Engineer: An aspartate, with a lysine one helical turn away, marks the site on our target, a TetR family transcriptional regulator from Bacillota.

The target sequence is: MDESIKDEILQAAKEEFLTFGYQEASMRNIASKAKLTTGSLYYRFIDKAELFDAIVGQDASNLLNMFIQAQENFATFSVMKQIKEMESYTHFKMKEMIDYIYNHFDSFQLIICKSNGSKYEYFIDSMVDIEVKNTKRFIQDLKKKNIPVHDVDDNLNHILCTSLFRAIFEVVVHQMQKKEAIEYIDKVYRFYEVGWMELLGVKF

The starting binder is this nanobody: EVQLQASGGGLVQAGGSLRLSCAASRSIDDKHVFGWYRQAPGKQRELVASIFPFDVKKYPDSVKGRFAISRDNAENTVYLQMNSLKPEDTAVYYCNTRPLGKRDFWGQGTQVTVSS

In silico complex, binder last:
Amino acid sequence: MDESIKDEILQAAKEEFLTFGYQEASMRNIASKAKLTTGSLYYRFIDKAELFDAIVGQDASNLLNMFIQAQENFATFSVMKQIKEMESYTHFKMKEMIDYIYNHFDSFQLIICKSNGSKYEYFIDSMVDIEVKNTKRFIQDLKKKNIPVHDVDDNLNHILCTSLFRAIFEVVVHQMQKKEAIEYIDKVYRFYEVGWMELLGVKF
Amino acid sequence: EVQLQASGGGLVQAGGSLRLSCAASRSIDDKHVFGWYRQAPGKQRELVASIFPFDVKKYPDSVKGRFAISRDNAENTVYLQMNSLKPEDTAVYYCNTRPLGKRDFWGQGTQVTVSS
Repeated sequence: MDESIKDEILQAAKEEFLTFGYQEASMRNIASKAKLTTGSLYYRFIDKAELFDAIVGQDASNLLNMFIQAQENFATFSVMKQIKEMESYTHFKMKEMIDYIYNHFDSFQLIICKSNGSKYEYFIDSMVDIEVKNTKRFIQDLKKKNIPVHDVDDNLNHILCTSLFRAIFEVVVHQMQKKEAIEYIDKVYRFYEVGWMELLGVKF
Repeated sequence: EVQLQASGGGLVQAGGSLRLSCAASRSIDDKHVFGWYRQAPGKQRELVASIFPFDVKKYPDSVKGRFAISRDNAENTVYLQMNSLKPEDTAVYYCNTRPLGKRDFWGQGTQVTVSS
């Protein structure tokens, strides 16, 4: 009984957030849509942030964890294995993450397109921060193995990582069909991989 | 710029517990990455817990199941709960943060000594 009411609140809230975005969504409209008073809604959810987090929080956490885990696992490879297997490993892990996004598409529409004013506004930036740090670690590992590598300044690293993730998440912004999104992301990844190989001066 | 103050270290018997605190000089939120590191004499500093945005937590196998990281944004504090302590956990423990898009900031360490 209480779980049925919670599910109705969350569905009403999801519809409101999808329509108006986080900032413009109305707790009053959500309560009305769920057939509750505003006071009854506030009793169950302290504020709009708690309600938004209840809808998208697990999906945001799961995708970020998948990304972190992929980066940590890749870092356990020897430097030579990292160089040899970077393309195939990244392609496989990207496909897993795309599958997750498309199985939870409403959540990622909210996170990517409708989250301004919430803590999820910074979701892409959180992934960029992780990628920037891992790229720096990879370059340092090459240097420790006396593999010649060109320097890449911090600003350029950040710019390229940001542009990569912005390009990837355009599939959500444009609501591409999953098959089309996979093909798009394969091409974007290949473009950046070749560019990074040239920038670093590393041949595979 | 973020200043960090680690505290809560001390002497404890093997099998015991400690809770370390890391107070931040500025407001913290879920966008910050926090880490606890330790360094024993003659060894390199090693990560023992991380908390990422959206409550993603990571631990190395050596402490997994024994250590737990948490944050309290209202108190600007990150905690490390250390249970089932072993003599090999003896080290200086450091907290660190990386605000989104910024460099790492480190706190002063706190000594943890686990007697057999």

How do they meet?

Analyst: All structures and outcomes here are computed, not measured. Numbering is sequential along each chain, with no antibody scheme. That aspartate is the target's Asp129, which pairs with Arg98 of the binder's CDR3. CDR2 lies against a helical patch that includes the target's Leu64, Ile68 and Phe123, while CDR1 reaches its Lys119 and Tyr122. Each step is compared with the parent, the best design so far.

Engineer: What happens with Asp30 to Glu in CDR1, Phe52 to Ile in CDR2 and Leu100 to Arg in CDR3?

Analyst: The combination is predicted to destabilize the complex greatly, leaving no reliable binding geometry. In the parent, Asp30 forms a salt bridge with the target's Lys119, Phe52 touches its Ile68 and Ile130, and Leu100 its Tyr122, Asp125 and Asp129. Arginine might seem suited to those aspartates, but these swaps cannot be judged separately.

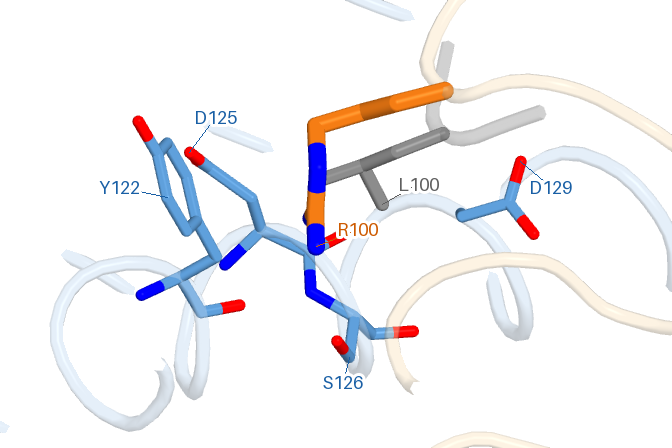
Leu100 to Arg, overlaid on the parent's pose near Tyr122, Asp125 and Asp129, with the old side chain gray, the new one orange and target residues blue. These views use one predicted model apiece and draw its polar contacts as dashes; the description keeps to bonds found in a majority of the models.

Engineer: And Phe54 to Ser, in CDR2?

Analyst: That design is far less likely to bind, by the model, and finds no dependable pose. Phe54 rests against the target's Leu64, Tyr120 and Phe123, with a backbone hydrogen bond to its Ser61. Serine keeps the backbone but removes the ring, so the loss of hydrophobic packing is the likely cause.

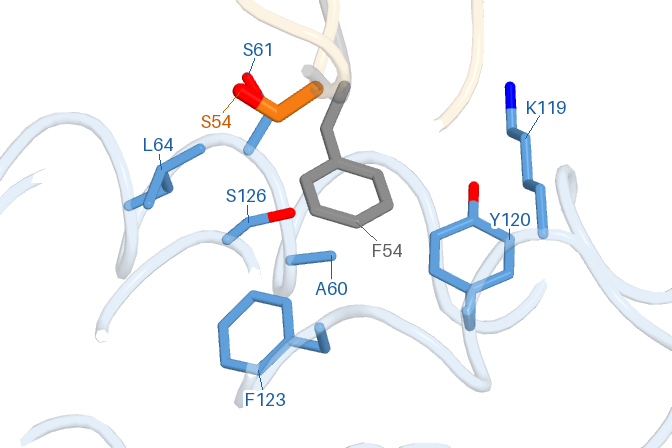
Phe54 to Ser, overlaid on the parent's pose by the target's Ser61, Leu64, Tyr120 and Phe123.

Engineer: What about its neighbor, Pro53 to Phe?

Analyst: It is computed to be highly unfavorable. Pro53 sits against the target's Ser126, whereas the variant cannot be placed with confidence. A bulky ring may not fit there, or the loop may need proline's rigidity.

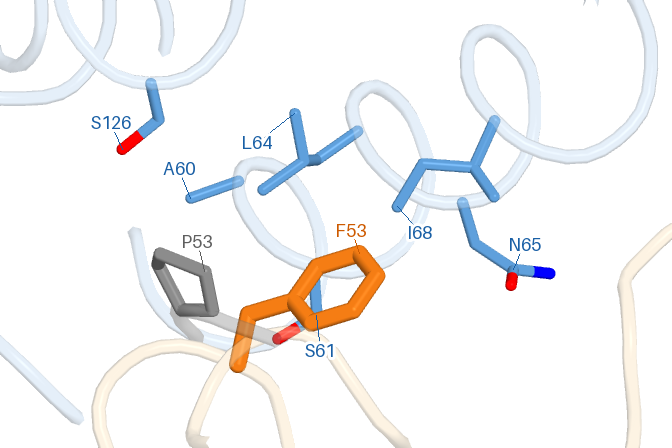
Pro53 to Phe, with the target's Leu64, Ile68 and Ser126.

Engineer: Suppose we combine Lys31 to Tyr in CDR1, Pro53 to Ser and Leu100 to Ile.

Analyst: The nanobody is predicted to bind more weakly, and in a different pose. Tyr31 loses the contact Lys31 has with the target's Tyr122. Ser53 hydrogen-bonds to the target's Asp129 instead of touching Ser126, and Ile100 moves to its Leu64, Tyr120 and Phe123, where the parent places Phe54. With the whole binder shifted, no single swap can be blamed.

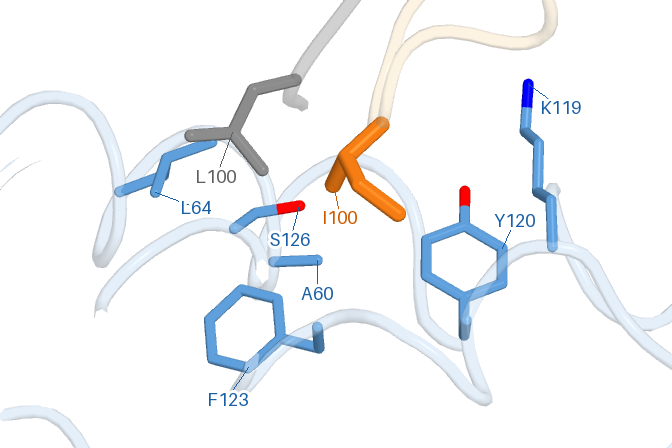
Leu100 to Ile, with the parent overlaid on the new pose by the target's Leu64, Tyr120 and Phe123.

Engineer: How do Phe52 to Ile, Phe54 to Gln and Arg98 to Val fare together?

Analyst: They are predicted to destabilize the complex severely, with no credible pose. Both rings leave the hydrophobic patch, and valine cannot make Arg98's salt bridge to the target's Asp129. The result fits the earlier loss of Phe54, though any of these swaps could contribute.

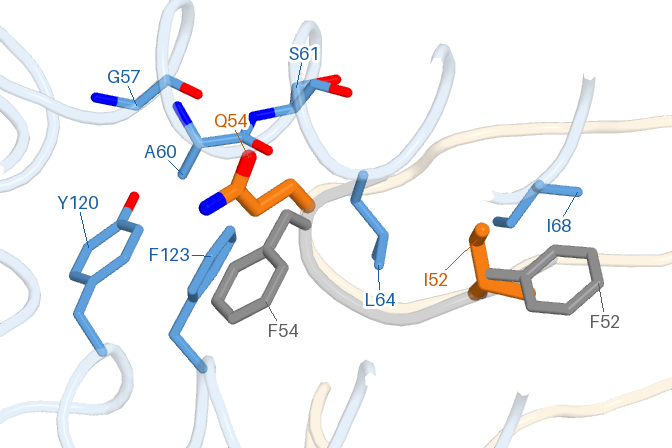
Phe54 to Gln and Phe52 to Ile, overlaid on the parent's pose near the target's Leu64, Ile68, Tyr120 and Phe123.

Engineer: What does Phe52 to Tyr do?

Analyst: This design is predicted to bind more tightly and becomes the parent. Tyr52 meets the target's Ile68 and Ile130 just as phenylalanine does. The ring presumably preserves the hydrophobic fit while the hydroxyl gives it a more polar edge, but no new hydrogen bond appears to explain the gain.

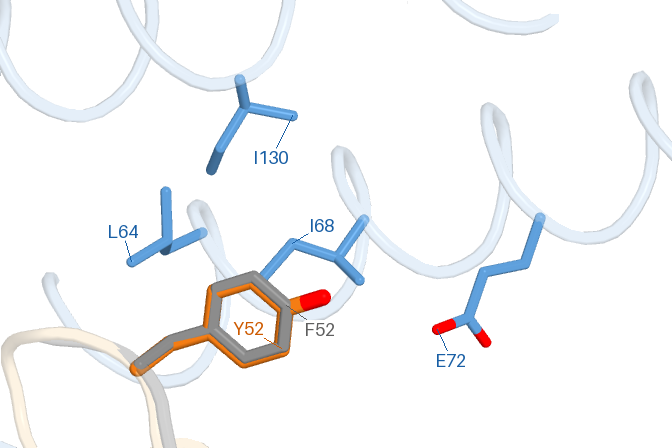
Phe52 to Tyr, beside the target's Ile68, Glu72 and Ile130.

Engineer: And Lys31 to Arg?

Analyst: The swap is computed to be favorable, so it is carried forward with Tyr52. Arg31 keeps the positive charge and the contact with the target's Tyr122, and its flat guanidinium group may lie better against that ring. Elsewhere, the binder's Leu100 gains contact with the target's Ser126.

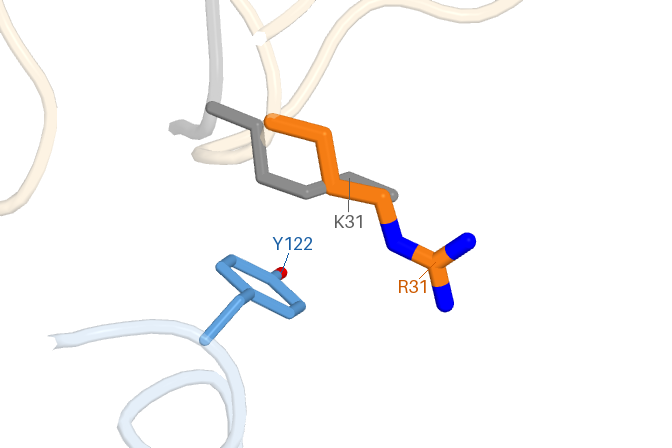
Lys31 to Arg, next to the target's Tyr122.

Engineer: What comes of Lys58 to Tyr, in CDR2?

Analyst: By the model, the variant is less likely to bind, so the parent stays. Lys58 hydrogen-bonds to the target's Asn65 and Gln69 and touches Ile68. Tyrosine lies against Ile68, Gln69 and Glu72 without those bonds. The binder's Arg98 also loses its salt bridge, and Asp30 its packing on the target's Lys119, so the cost may be spread across the interface.

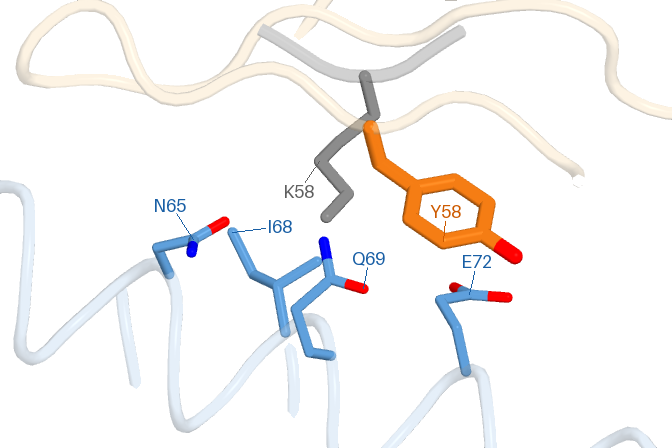
Lys58 to Tyr, among the target's Asn65, Ile68, Gln69 and Glu72.

Engineer: Does Leu100 to Met change anything?

Analyst: It is predicted to weaken binding. Leu100 lies across the target's Asp125, Ser126 and Asp129, and methionine keeps only Asp125 and Ser126. Leucine's branched shape probably fits this stretch of helix better than a flexible, unbranched chain.

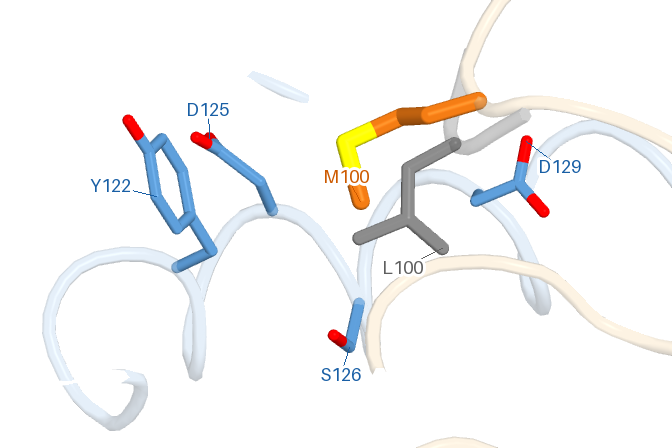
Leu100 to Met, by the target's Asp125, Ser126 and Asp129.

Engineer: Now take Phe34 to Leu in CDR1, Lys58 to Tyr and Pro99 to Arg in CDR3.

Analyst: Together they are predicted to stabilize the complex, and all three enter the parent. Tyr58 again trades hydrogen bonds for packing on the target's Ile68, Gln69 and Glu72. Position 34 has no steady target contact before or after, and Arg99 drops proline's faint touch on the target's Asp129. The binder's Asp30 loses its salt bridge, while Arg98 keeps its own but packs less on Asp129. These contacts do not explain the gain. Since Tyr58 alone is unfavorable, one or both companion swaps seem to matter, perhaps through loop shape.

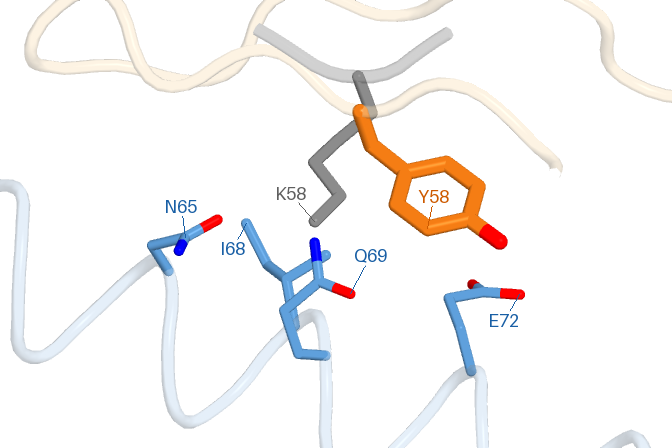
Lys58 to Tyr, with the target's Asn65, Ile68, Gln69 and Glu72.

Engineer: What about Gly101 to Pro, in CDR3?

Analyst: That is computed to be strongly unfavorable. The backbone of Gly101 hydrogen-bonds to the target's Asp129, whereas proline only grazes its Asp125. Proline lacks an amide hydrogen and restricts the backbone, which may account for this. The binder's Asp104 also loses its salt bridge to the target's Lys133, and Val56 leaves Ile68. New hydrogen bonds from the binder's Tyr52 and Tyr58 do not compensate.

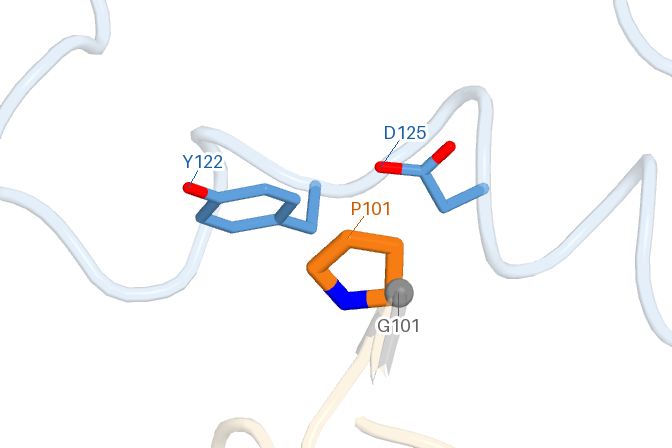
Gly101 to Pro, with the parent overlaid on the new pose near the target's Tyr122 and Asp125.

Engineer: And Tyr52 to Leu, Pro53 to Ala and Arg98 to Lys?

Analyst: The model makes this design much less likely to bind and gives it no trustworthy pose. It gives up the ring against the target's Ile68 and Ile130, the proline brushing its Leu64 and Ser126, and the guanidinium paired with its Asp129. Keeping hydrophobicity and charge seems insufficient, though the individual effects are unresolved.

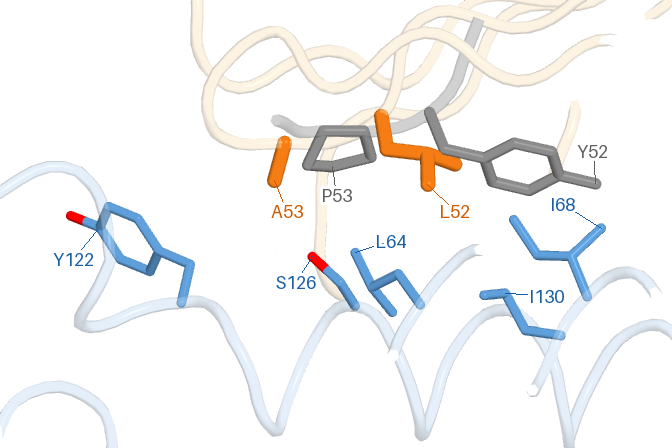
Tyr52 to Leu and Pro53 to Ala, near the target's Leu64, Ile68, Ser126 and Ile130.

Engineer: How does Tyr58 to Asn compare?

Analyst: It is predicted to bind about as tightly, so the parent keeps tyrosine. Asn58 still touches the target's Ile68, loses Glu72 and hydrogen-bonds to Gln69. That bond plausibly offsets the lost ring packing.

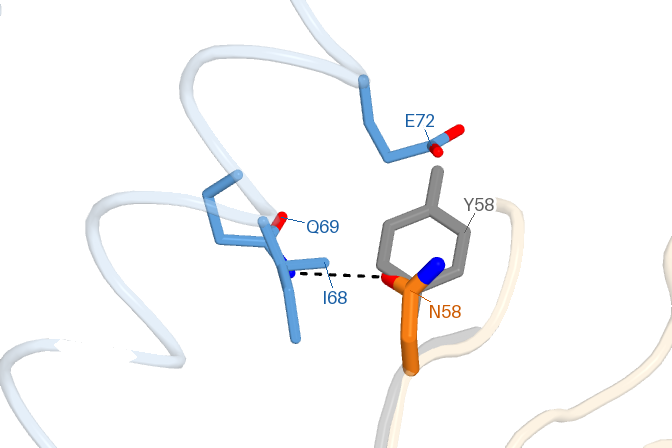
Tyr58 to Asn, beside the target's Ile68, Gln69 and Glu72.

Engineer: What if the swap is Arg98 to Tyr?

Analyst: Binding is predicted to be weaker. Tyrosine removes a positive charge near the target's Lys133, packs there and on Asp129, and hydrogen-bonds to the Asp129 backbone, but the salt bridge is gone. The binder's Gly101 loses its hydrogen bond, and Leu100 leaves the target's Asp125 and Ser126. Although Tyr52 gains a bond to the target's Glu72, arginine appears to seat CDR3 better.

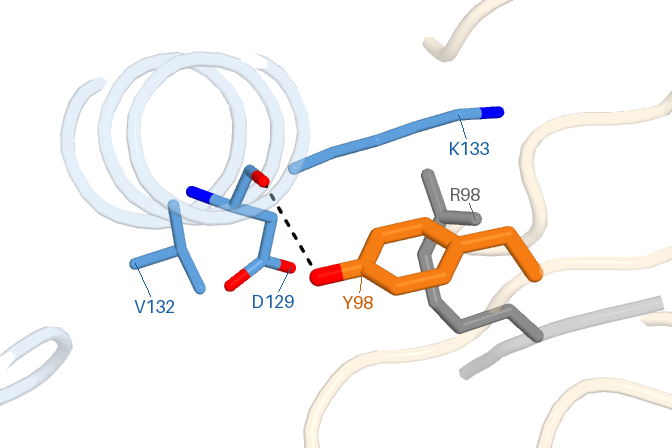
Arg98 to Tyr, by the target's Asp129, Val132 and Lys133.

Engineer: And Phe54 to Leu, Arg98 to Tyr and Gly101 to Asn together?

Analyst: A large destabilization of the complex is predicted. Leu54 occupies much the same patch as phenylalanine but lacks the backbone bond to the target's Ser61. Tyr98 again forms no salt bridge, Asn101 abandons the target's Asp129 for its Asp154 and His158, and Leu100 loses its packing. The drop exceeds that of Tyr98 alone, suggesting further harm from at least one of the other swaps.

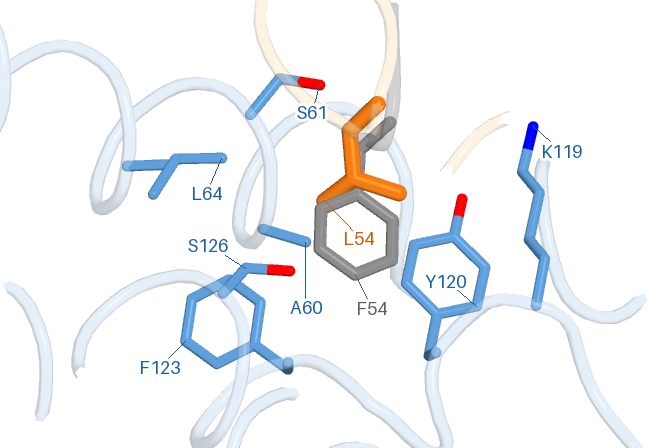
Phe54 to Leu, among the target's Leu64, Lys119, Tyr120 and Phe123.

Engineer: What about Arg31 to Gln, Val56 to Thr in CDR2 and Leu100 to Asn?

Analyst: This set is computed to be unfavorable. Gln31 still touches the target's Tyr122. Val56 packs on its Ser61, Leu64, Asn65 and Ile68, whereas threonine lets go of Ile68 and hydrogen-bonds to Ser61, as the binder's Phe54 loses its own bond there. Asn100 bonds to the target's Ser126 but leaves Asp125. Taken together, the new polar contacts seem not to repay the lost ones.

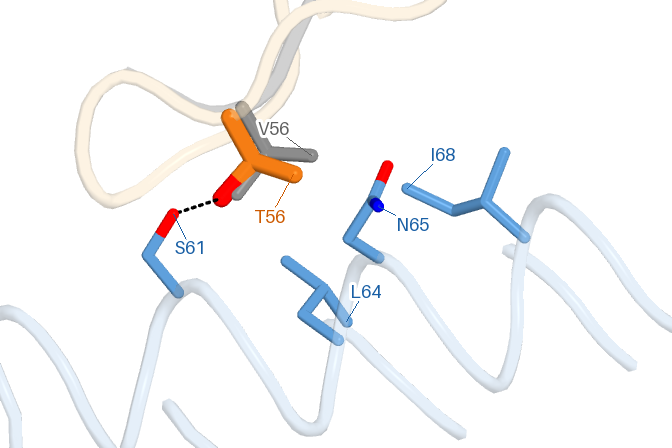
Val56 to Thr, against the target's Ser61, Leu64, Asn65 and Ile68.

Engineer: Which design comes out best?

Analyst: The one carrying Arg31, Leu34, Tyr52, Tyr58 and Arg99. It is predicted to bind far more tightly than the start, with a confidently modelled interface that also includes a hydrogen bond from framework Gln44 to the target's Lys144.

Its sequence is: EVQLQASGGGLVQAGGSLRLSCAASRSIDDRHVLGWYRQAPGKQRELVASIYPFDVKYYPDSVKGRFAISRDNAENTVYLQMNSLKPEDTAVYYCNTRRLGKRDFWGQGTQVTVSS

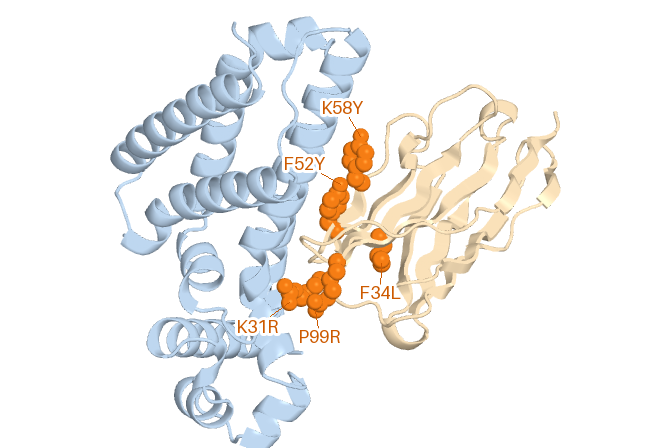
The whole final complex, with the target pale blue, the binder pale orange and side chains that differ from the start as orange spheres.

Engineer: So what does this target want from a binder?

Analyst: The predictions favor an aromatic CDR2 on the hydrophobic patch: Phe54 against the target's Leu64, Tyr120 and Phe123, and Tyr52 against its Ile68 and Ile130. Pro53 belongs between them, with nonpolar Val56 alongside, though the evidence for valine comes only from combined swaps. In CDR3, they favor Arg98 and Gly101 engaging the target's Asp129, branched Leu100 along the helix, and Asp104 paired with the target's Lys133. Arg31 suits the target's Tyr122. With Leu34 and Arg99 present, position 58 accepts tyrosine or asparagine.

They argue against a small polar residue at binder position 54, a bulky ring at 53, proline at 101 and giving up the salt bridge at 98. Extra hydrogen bonds are not expected to help when existing packing and backbone bonds are lost in exchange.